# A nanobody against the strands of a Phenylobacterium ACT domain

The binder covers a surface made mostly of β-strands on an ACT domain-containing protein from Phenylobacterium, where hydrophobic side chains lie among arginines and glutamates.

Target: MAESAPSPRRTFLLETAPEADALLRVLAPFAALGARILALEAREAQGRTSIRIEAEGVGGEAGDHLAERLRRLPFVMQVGVVWRLEAAT

Starting nanobody: QVQLQESGGGLVQAGGSLRLSCAASEHLSDRYRNGWFRQAPGKEREFVAAISWSGRITYYADSVKGRFTISRDNAKRTQYLQMSSLKPEDTAVYYCAAGNDKGFVIFPDDYDYWGQGTQVTVSS

Numbering runs sequentially along each chain, not by an antibody scheme. The binder's CDR2 and adjoining framework pair backbone to backbone with target W83, L85 and A87, while CDR3 lies over target L13, E15 and R48–R52.

None of these binders has been made or tested, and all structures and binding effects are computed. Each trial alters the baseline, the best design so far, and only improvements are carried forward.

## 1. Y59→I + I106→Q + F107→Y

In CDR2, Y59 packs and hydrogen-bonds against target R84. In CDR3, I106 touches target L13 and G80, and F107 touches target E15 and Q78. With these changes, the predicted hold on the target loosens. The model cannot place the binder reliably, and no single change can be blamed.

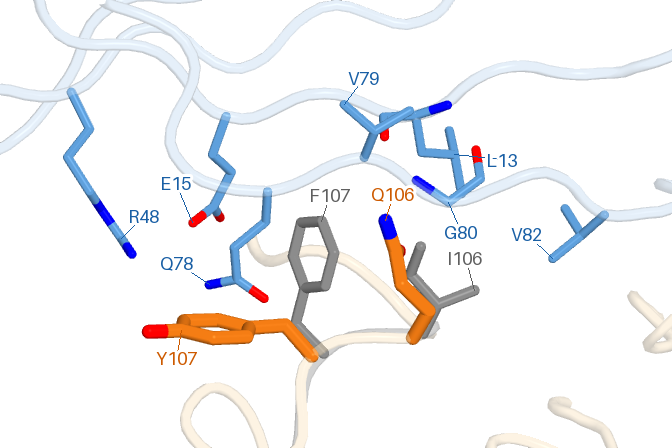
F107→Y and I106→Q overlaid on the earlier pose near target L13, E15 and Q78, with old side chains gray, new ones orange and target residues blue. Each close-up shows one of several predicted models, with close polar atoms joined by dashes; the text counts only contacts that most of the models share.

## 2. F104→G

This CDR3 phenylalanine rests on target L13, S50, I51 and R52. According to the prediction, F104→G makes the binder about as good at holding the target as before. Glycine makes no lasting contact, while binder R56 gains a salt bridge to target E86. The ring seems dispensable despite its packing, but the baseline stands.

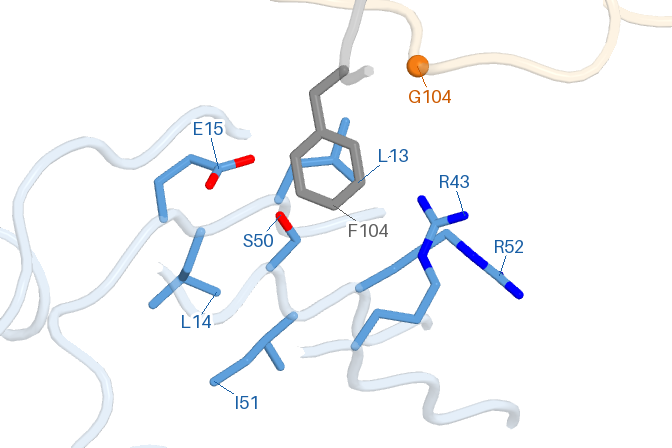
F104→G beside target L13, S50, I51 and R52.

## 3. D110→T

D110, in CDR3, forms a salt bridge with target R48. The predicted affinity conferred by D110→T exceeds that of the baseline, so threonine stays. It has no persistent contact, and binder Y59 loses its hydrogen bond to target R84. The contacts do not explain the gain, though exposed salt bridges often barely repay the cost of shedding water.

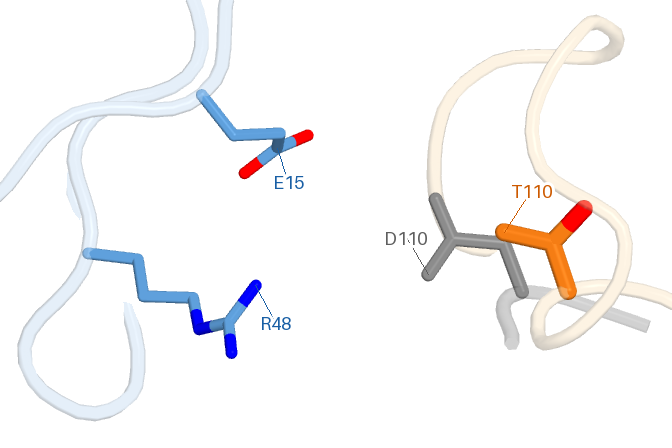
D110→T near target E15 and R48.

## 4. G103→L

G103 in CDR3 makes no regular contact with the target. With leucine here, the modelled hold is essentially unchanged. L103 lies against target E41 and R52, and binder Y59 hydrogen-bonds to R52. Binder D101 and F104 also reach target R43, but the added contacts bring no net benefit, and glycine remains.

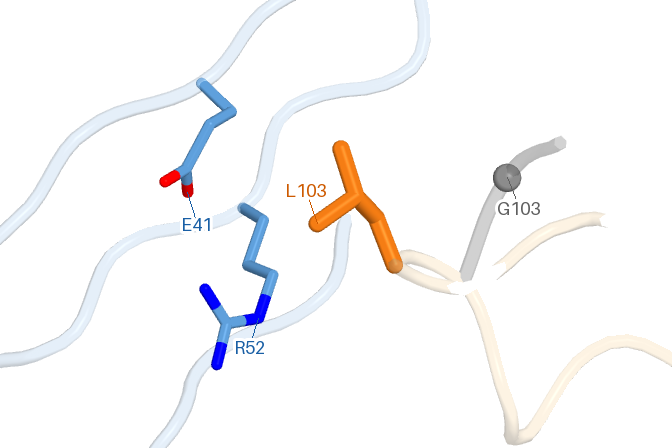
G103→L near target E41 and R52, with the old binder overlaid on the new pose.

## 5. I57→L + Y59→E + I106→L

Binder I57 and Y59 both lean on target R84, while I106 covers target L13, G80 and V82. The prediction is that this set makes the binder worse at holding the target. All those contacts survive, L57 adds target E86, and binder F107 adds target L14. Glutamate forms no salt bridge with R84 and may be a poor replacement for the ring, though the changes cannot be separated.

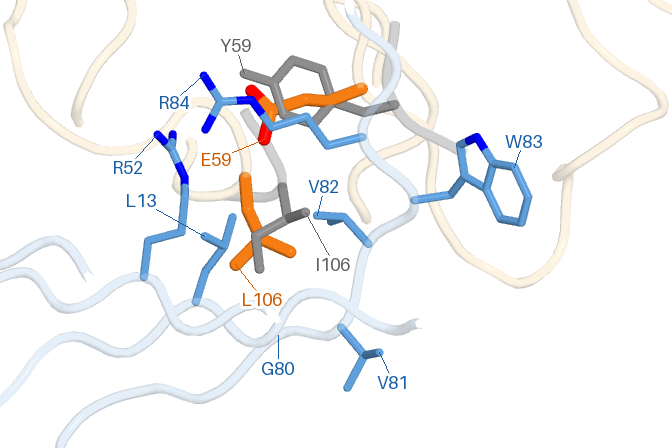
I106→L and Y59→E near target L13, V82 and R84.

## 6. R56→F

R56 in CDR2 hydrogen-bonds to the main chain of target A87, partly through its own backbone. The expected affinity with R56→F roughly equals the baseline's, so arginine remains. Phenylalanine keeps the backbone pairing and rests against A87, suggesting that the main chain matters most here.

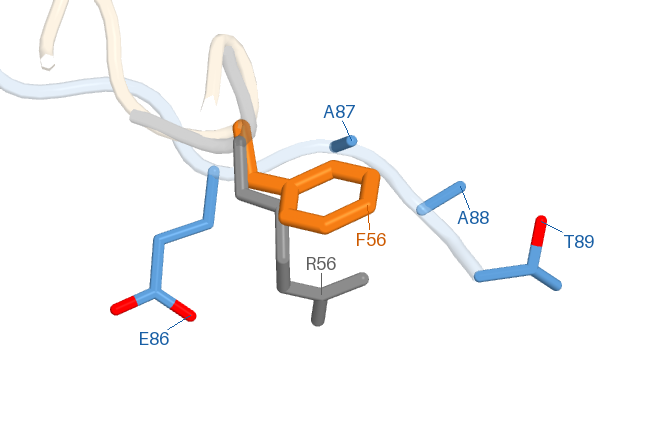
R56→F beside target E86, A87 and A88.

## 7. Y59→F

Binder Y59 now simply packs against target R84. With its hydroxyl removed, the computed hold loosens. F59 still touches R84 and also meets target V82. The hydroxyl bonds to a target arginine in some other models, so a polar tip may suit this spot, although the baseline's contacts do not show why.

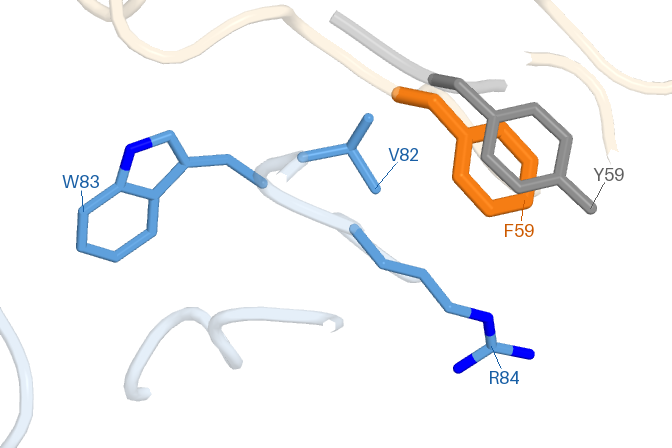
Y59→F against target V82, W83 and R84.

## 8. T58→Y + F104→R + F107→G

Binder T58 pairs its backbone with target L85, F104 covers target L13 and S50–R52, and F107 meets target E15 and Q78. According to the prediction, these changes make the binder far worse at holding the target. No reliable placement emerges. Losing both CDR3 rings while bringing arginine near target R52 could be costly, but T58→Y may also contribute.

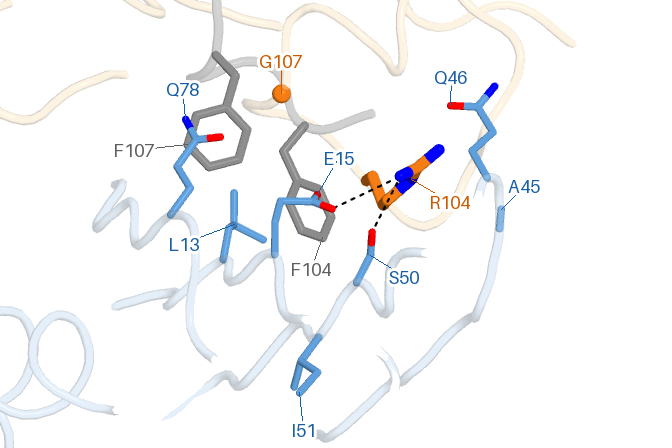
F104→R and F107→G near target L13, E15, S50 and Q78.

## 9. T58→A + Y59→I + I106→V

Binder T58 and Y59 run along target L85 and R84, and I106 sits over target L13, G80 and V82. The predicted affinity of this variant trails the baseline's by a wide margin. Its position on the target is uncertain. Every change shrinks a side chain, so thinner packing is a plausible collective cause.

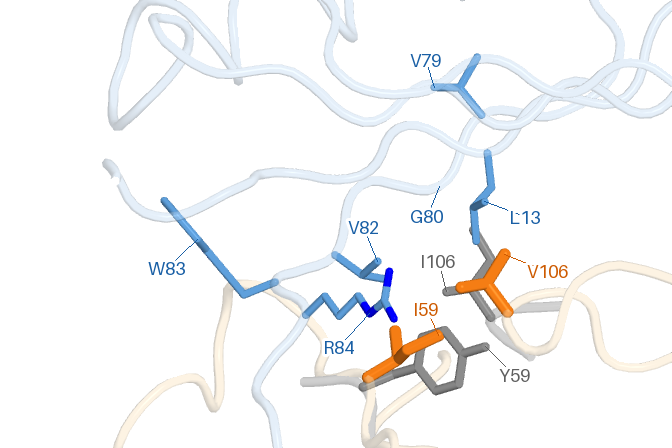
I106→V and Y59→I near target L13, V82 and R84.

## 10. Y59→W

The tyrosine ring of binder Y59 lies on target R84. With tryptophan in its place, the modelled hold loosens. The complex no longer settles into a dependable arrangement. Since phenylalanine also falls short, the site appears to want tyrosine's particular shape and hydroxyl, beyond aromatic character alone.

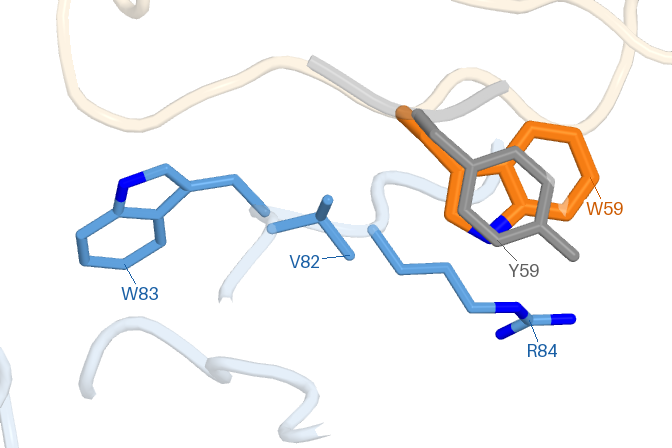
Y59→W beside target V82, W83 and R84.

## 11. F107→R

Binder F107 packs against target E15 and Q78. The prediction has F107→R making the binder worse at holding the target. Arginine could in principle pair with E15, but no trustworthy pose results. A flat, nonpolar ring probably suits this surface better than a flexible, charged chain.

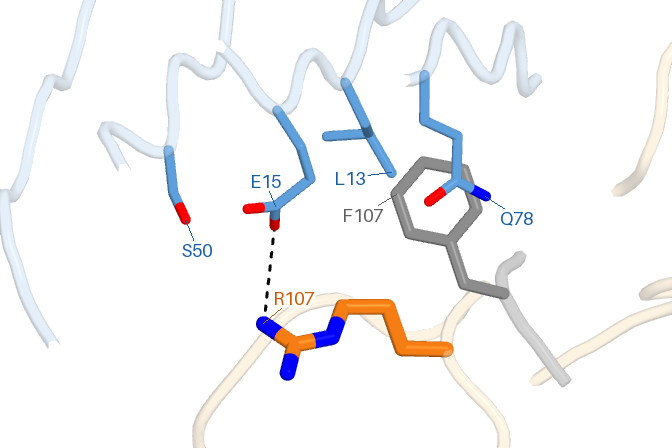
F107→R near target L13, E15 and Q78.

## 12. D101→N

D101 in CDR3 has no sustained contact with the target. The predicted affinity conferred by D101→N far exceeds the baseline's, and the change is carried forward. Asparagine makes no regular contact either, so the interface offers no direct explanation. Removing the charge may favor a better loop conformation.

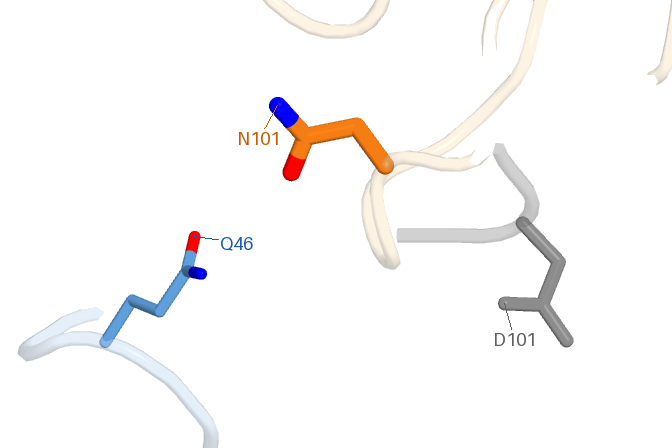
D101→N near target Q46, with the old binder overlaid on the new pose.

## 13. D109→E

In this baseline, CDR3 residue D109 forms a salt bridge with target R48. With D109→E, the computed hold loosens. Glutamate hydrogen-bonds to target Q78 instead. The longer side chain may fit poorly; the lost bridge need not be the cause, as trial 3 suggests.

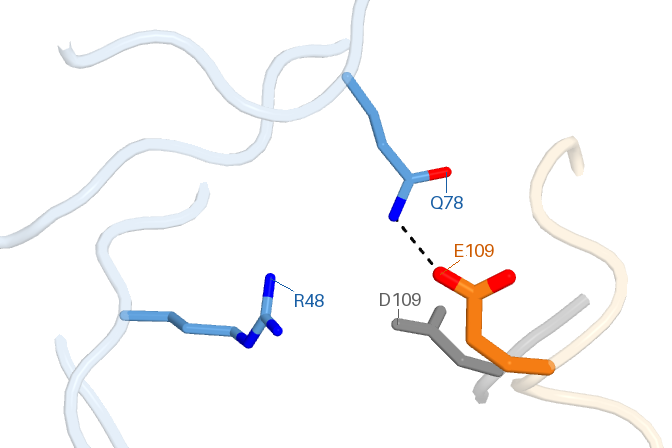
D109→E with target R48 and Q78.

## 14. G103→L + F104→G + T110→E

Binder G103 and T110 have no stable contacts, while F104 covers target L13 and S50–R52. According to the prediction, this combination makes the binder far better at holding the target, and it becomes the baseline.

L103 packs on target E41, A42 and S50, and G104 only grazes target E15. E110 forms a salt bridge with target R48, despite lying against the like-charged E15. Binder N101 now hydrogen-bonds to target S50, K102 pairs with target E41, and I57 reaches target E86. The changes at 103 and 104 were each neutral in earlier baselines. Together they may let the loop reseat, but E110's share is not isolated.

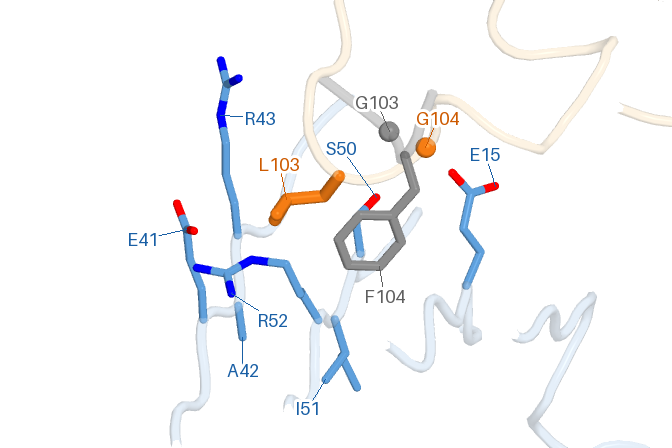
G103→L and F104→G near target E15, E41, A42 and S50, with the old binder overlaid on the new pose.

## 15. L103→V

Binder L103 sits on target E41, A42 and S50. The expected affinity with L103→V trails that of the baseline. Valine keeps E41 and S50 but trades A42 for I51 and R52. Although binder Y59 and N100 gain hydrogen bonds to target R84 and R43, the shorter side chain seems to fit less well.

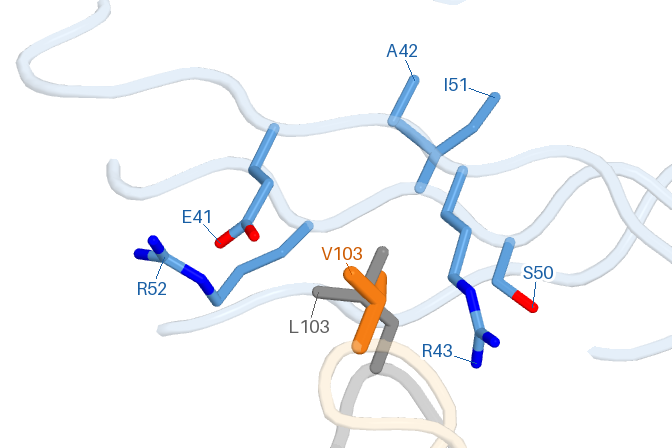
L103→V among target E41, A42, S50 and R52.

## 16. L103→W + F107→Y + E110→D

Binder L103 touches target E41, A42 and S50, F107 spreads across target L13–E15, Q78 and V79, and E110 pairs with target R48. With these changes, the predicted hold loosens sharply.

W103 adds target R43, but Y107 retains only Q78, now with a hydrogen bond, and D110 loses its contacts. The links from binder N101 and K102 to target S50 and E41 disappear, and binder R33 nears the like-charged target R52. The loop has probably shifted, though no one change can be held responsible.

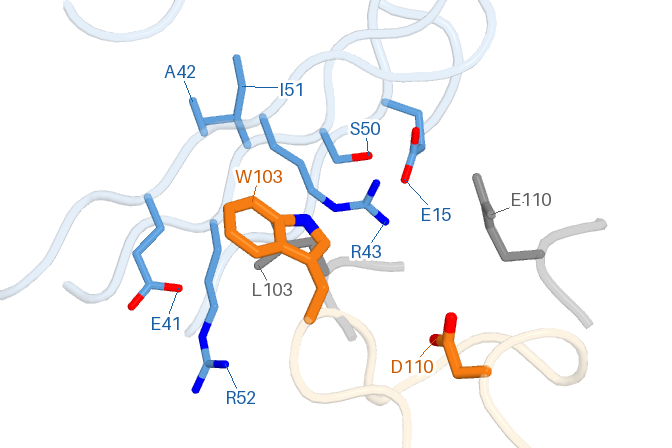
L103→W and E110→D near target E15, E41, R43 and S50.

## 17. D109→S

Binder D109 now pairs with target R48 and hydrogen-bonds to target Q78, close to the negative charge of target E15. The prediction is that D109→S leaves the binder no better or worse at holding the target. Serine keeps only the Q78 bond, so lost attraction and relieved repulsion may cancel. Aspartate remains.

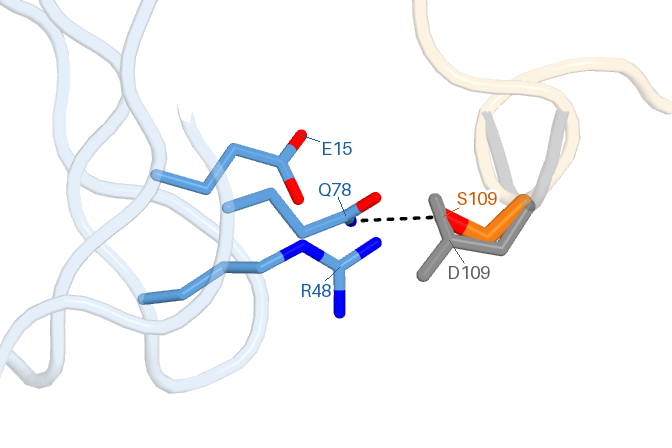
D109→S with target E15, R48 and Q78.

## 18. L103→Y

Binder L103 occupies the patch formed by target E41, A42 and S50. The computed affinity conferred by L103→Y falls far below the baseline's. Tyrosine exchanges A42 for R43, and binder N101 loses its bond to target S50, although Y59 regains one to target R84. As with tryptophan, a bulky ring may push the neighboring loop out of place.

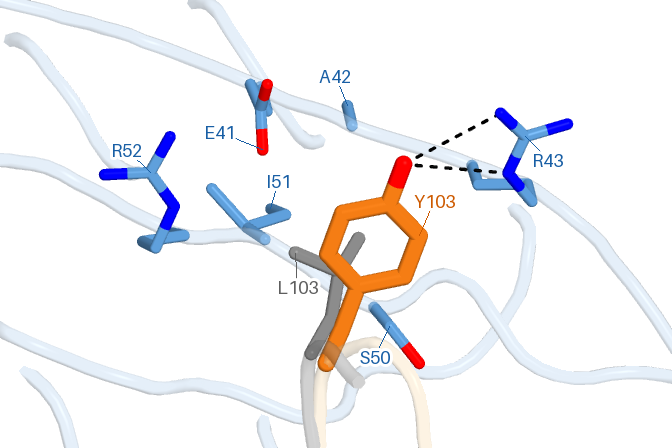
L103→Y against target E41, R43 and S50.

## What this target wants

The best design comes from trial 14 and differs from the start by D101→N + G103→L + F104→G + D110→E. It is predicted to bind far better than the starting nanobody, with a confidently modelled interface.

Final nanobody: QVQLQESGGGLVQAGGSLRLSCAASEHLSDRYRNGWFRQAPGKEREFVAAISWSGRITYYADSVKGRFTISRDNAKRTQYLQMSSLKPEDTAVYYCAAGNNKLGVIFPDEYDYWGQGTQVTVSS

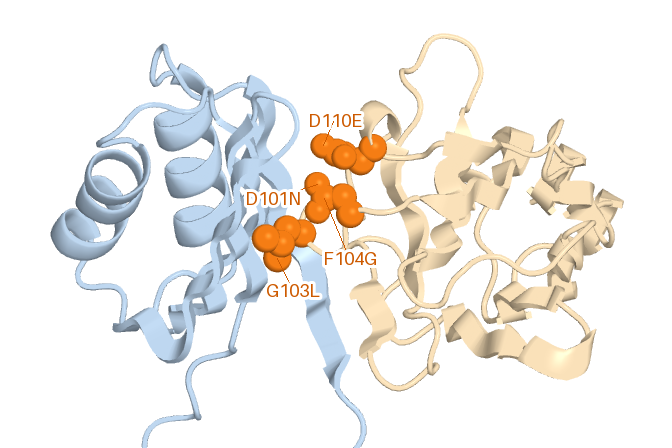
The final complex, with the target pale blue, the binder pale orange and side chains that differ from the start as orange spheres.

The predictions favor keeping the backbone pairing of binder R56, T58 and Y60 with target A87, L85 and W83. Position 56 tolerates phenylalanine, whereas 59 prefers tyrosine against target R84. Throughout the retained designs, framework F47 covers target V82 and D62 pairs with target R10.

In CDR3, they favor neutral asparagine at 101, leucine at 103 beside glycine at 104, and phenylalanine at 107 over target L13–E15 and Q78. I106 supplies nonpolar packing on target L13, G80 and V82, though it was never varied alone. K102 and E110 complement target E41 and R48, but salt bridges to R48 are an unreliable guide, and serine serves as well as aspartate at 109.

The predictions argue against replacing Y59, putting arginine at 107 or glutamate at 109, and exchanging L103 for either the shorter valine or a bulky aromatic ring.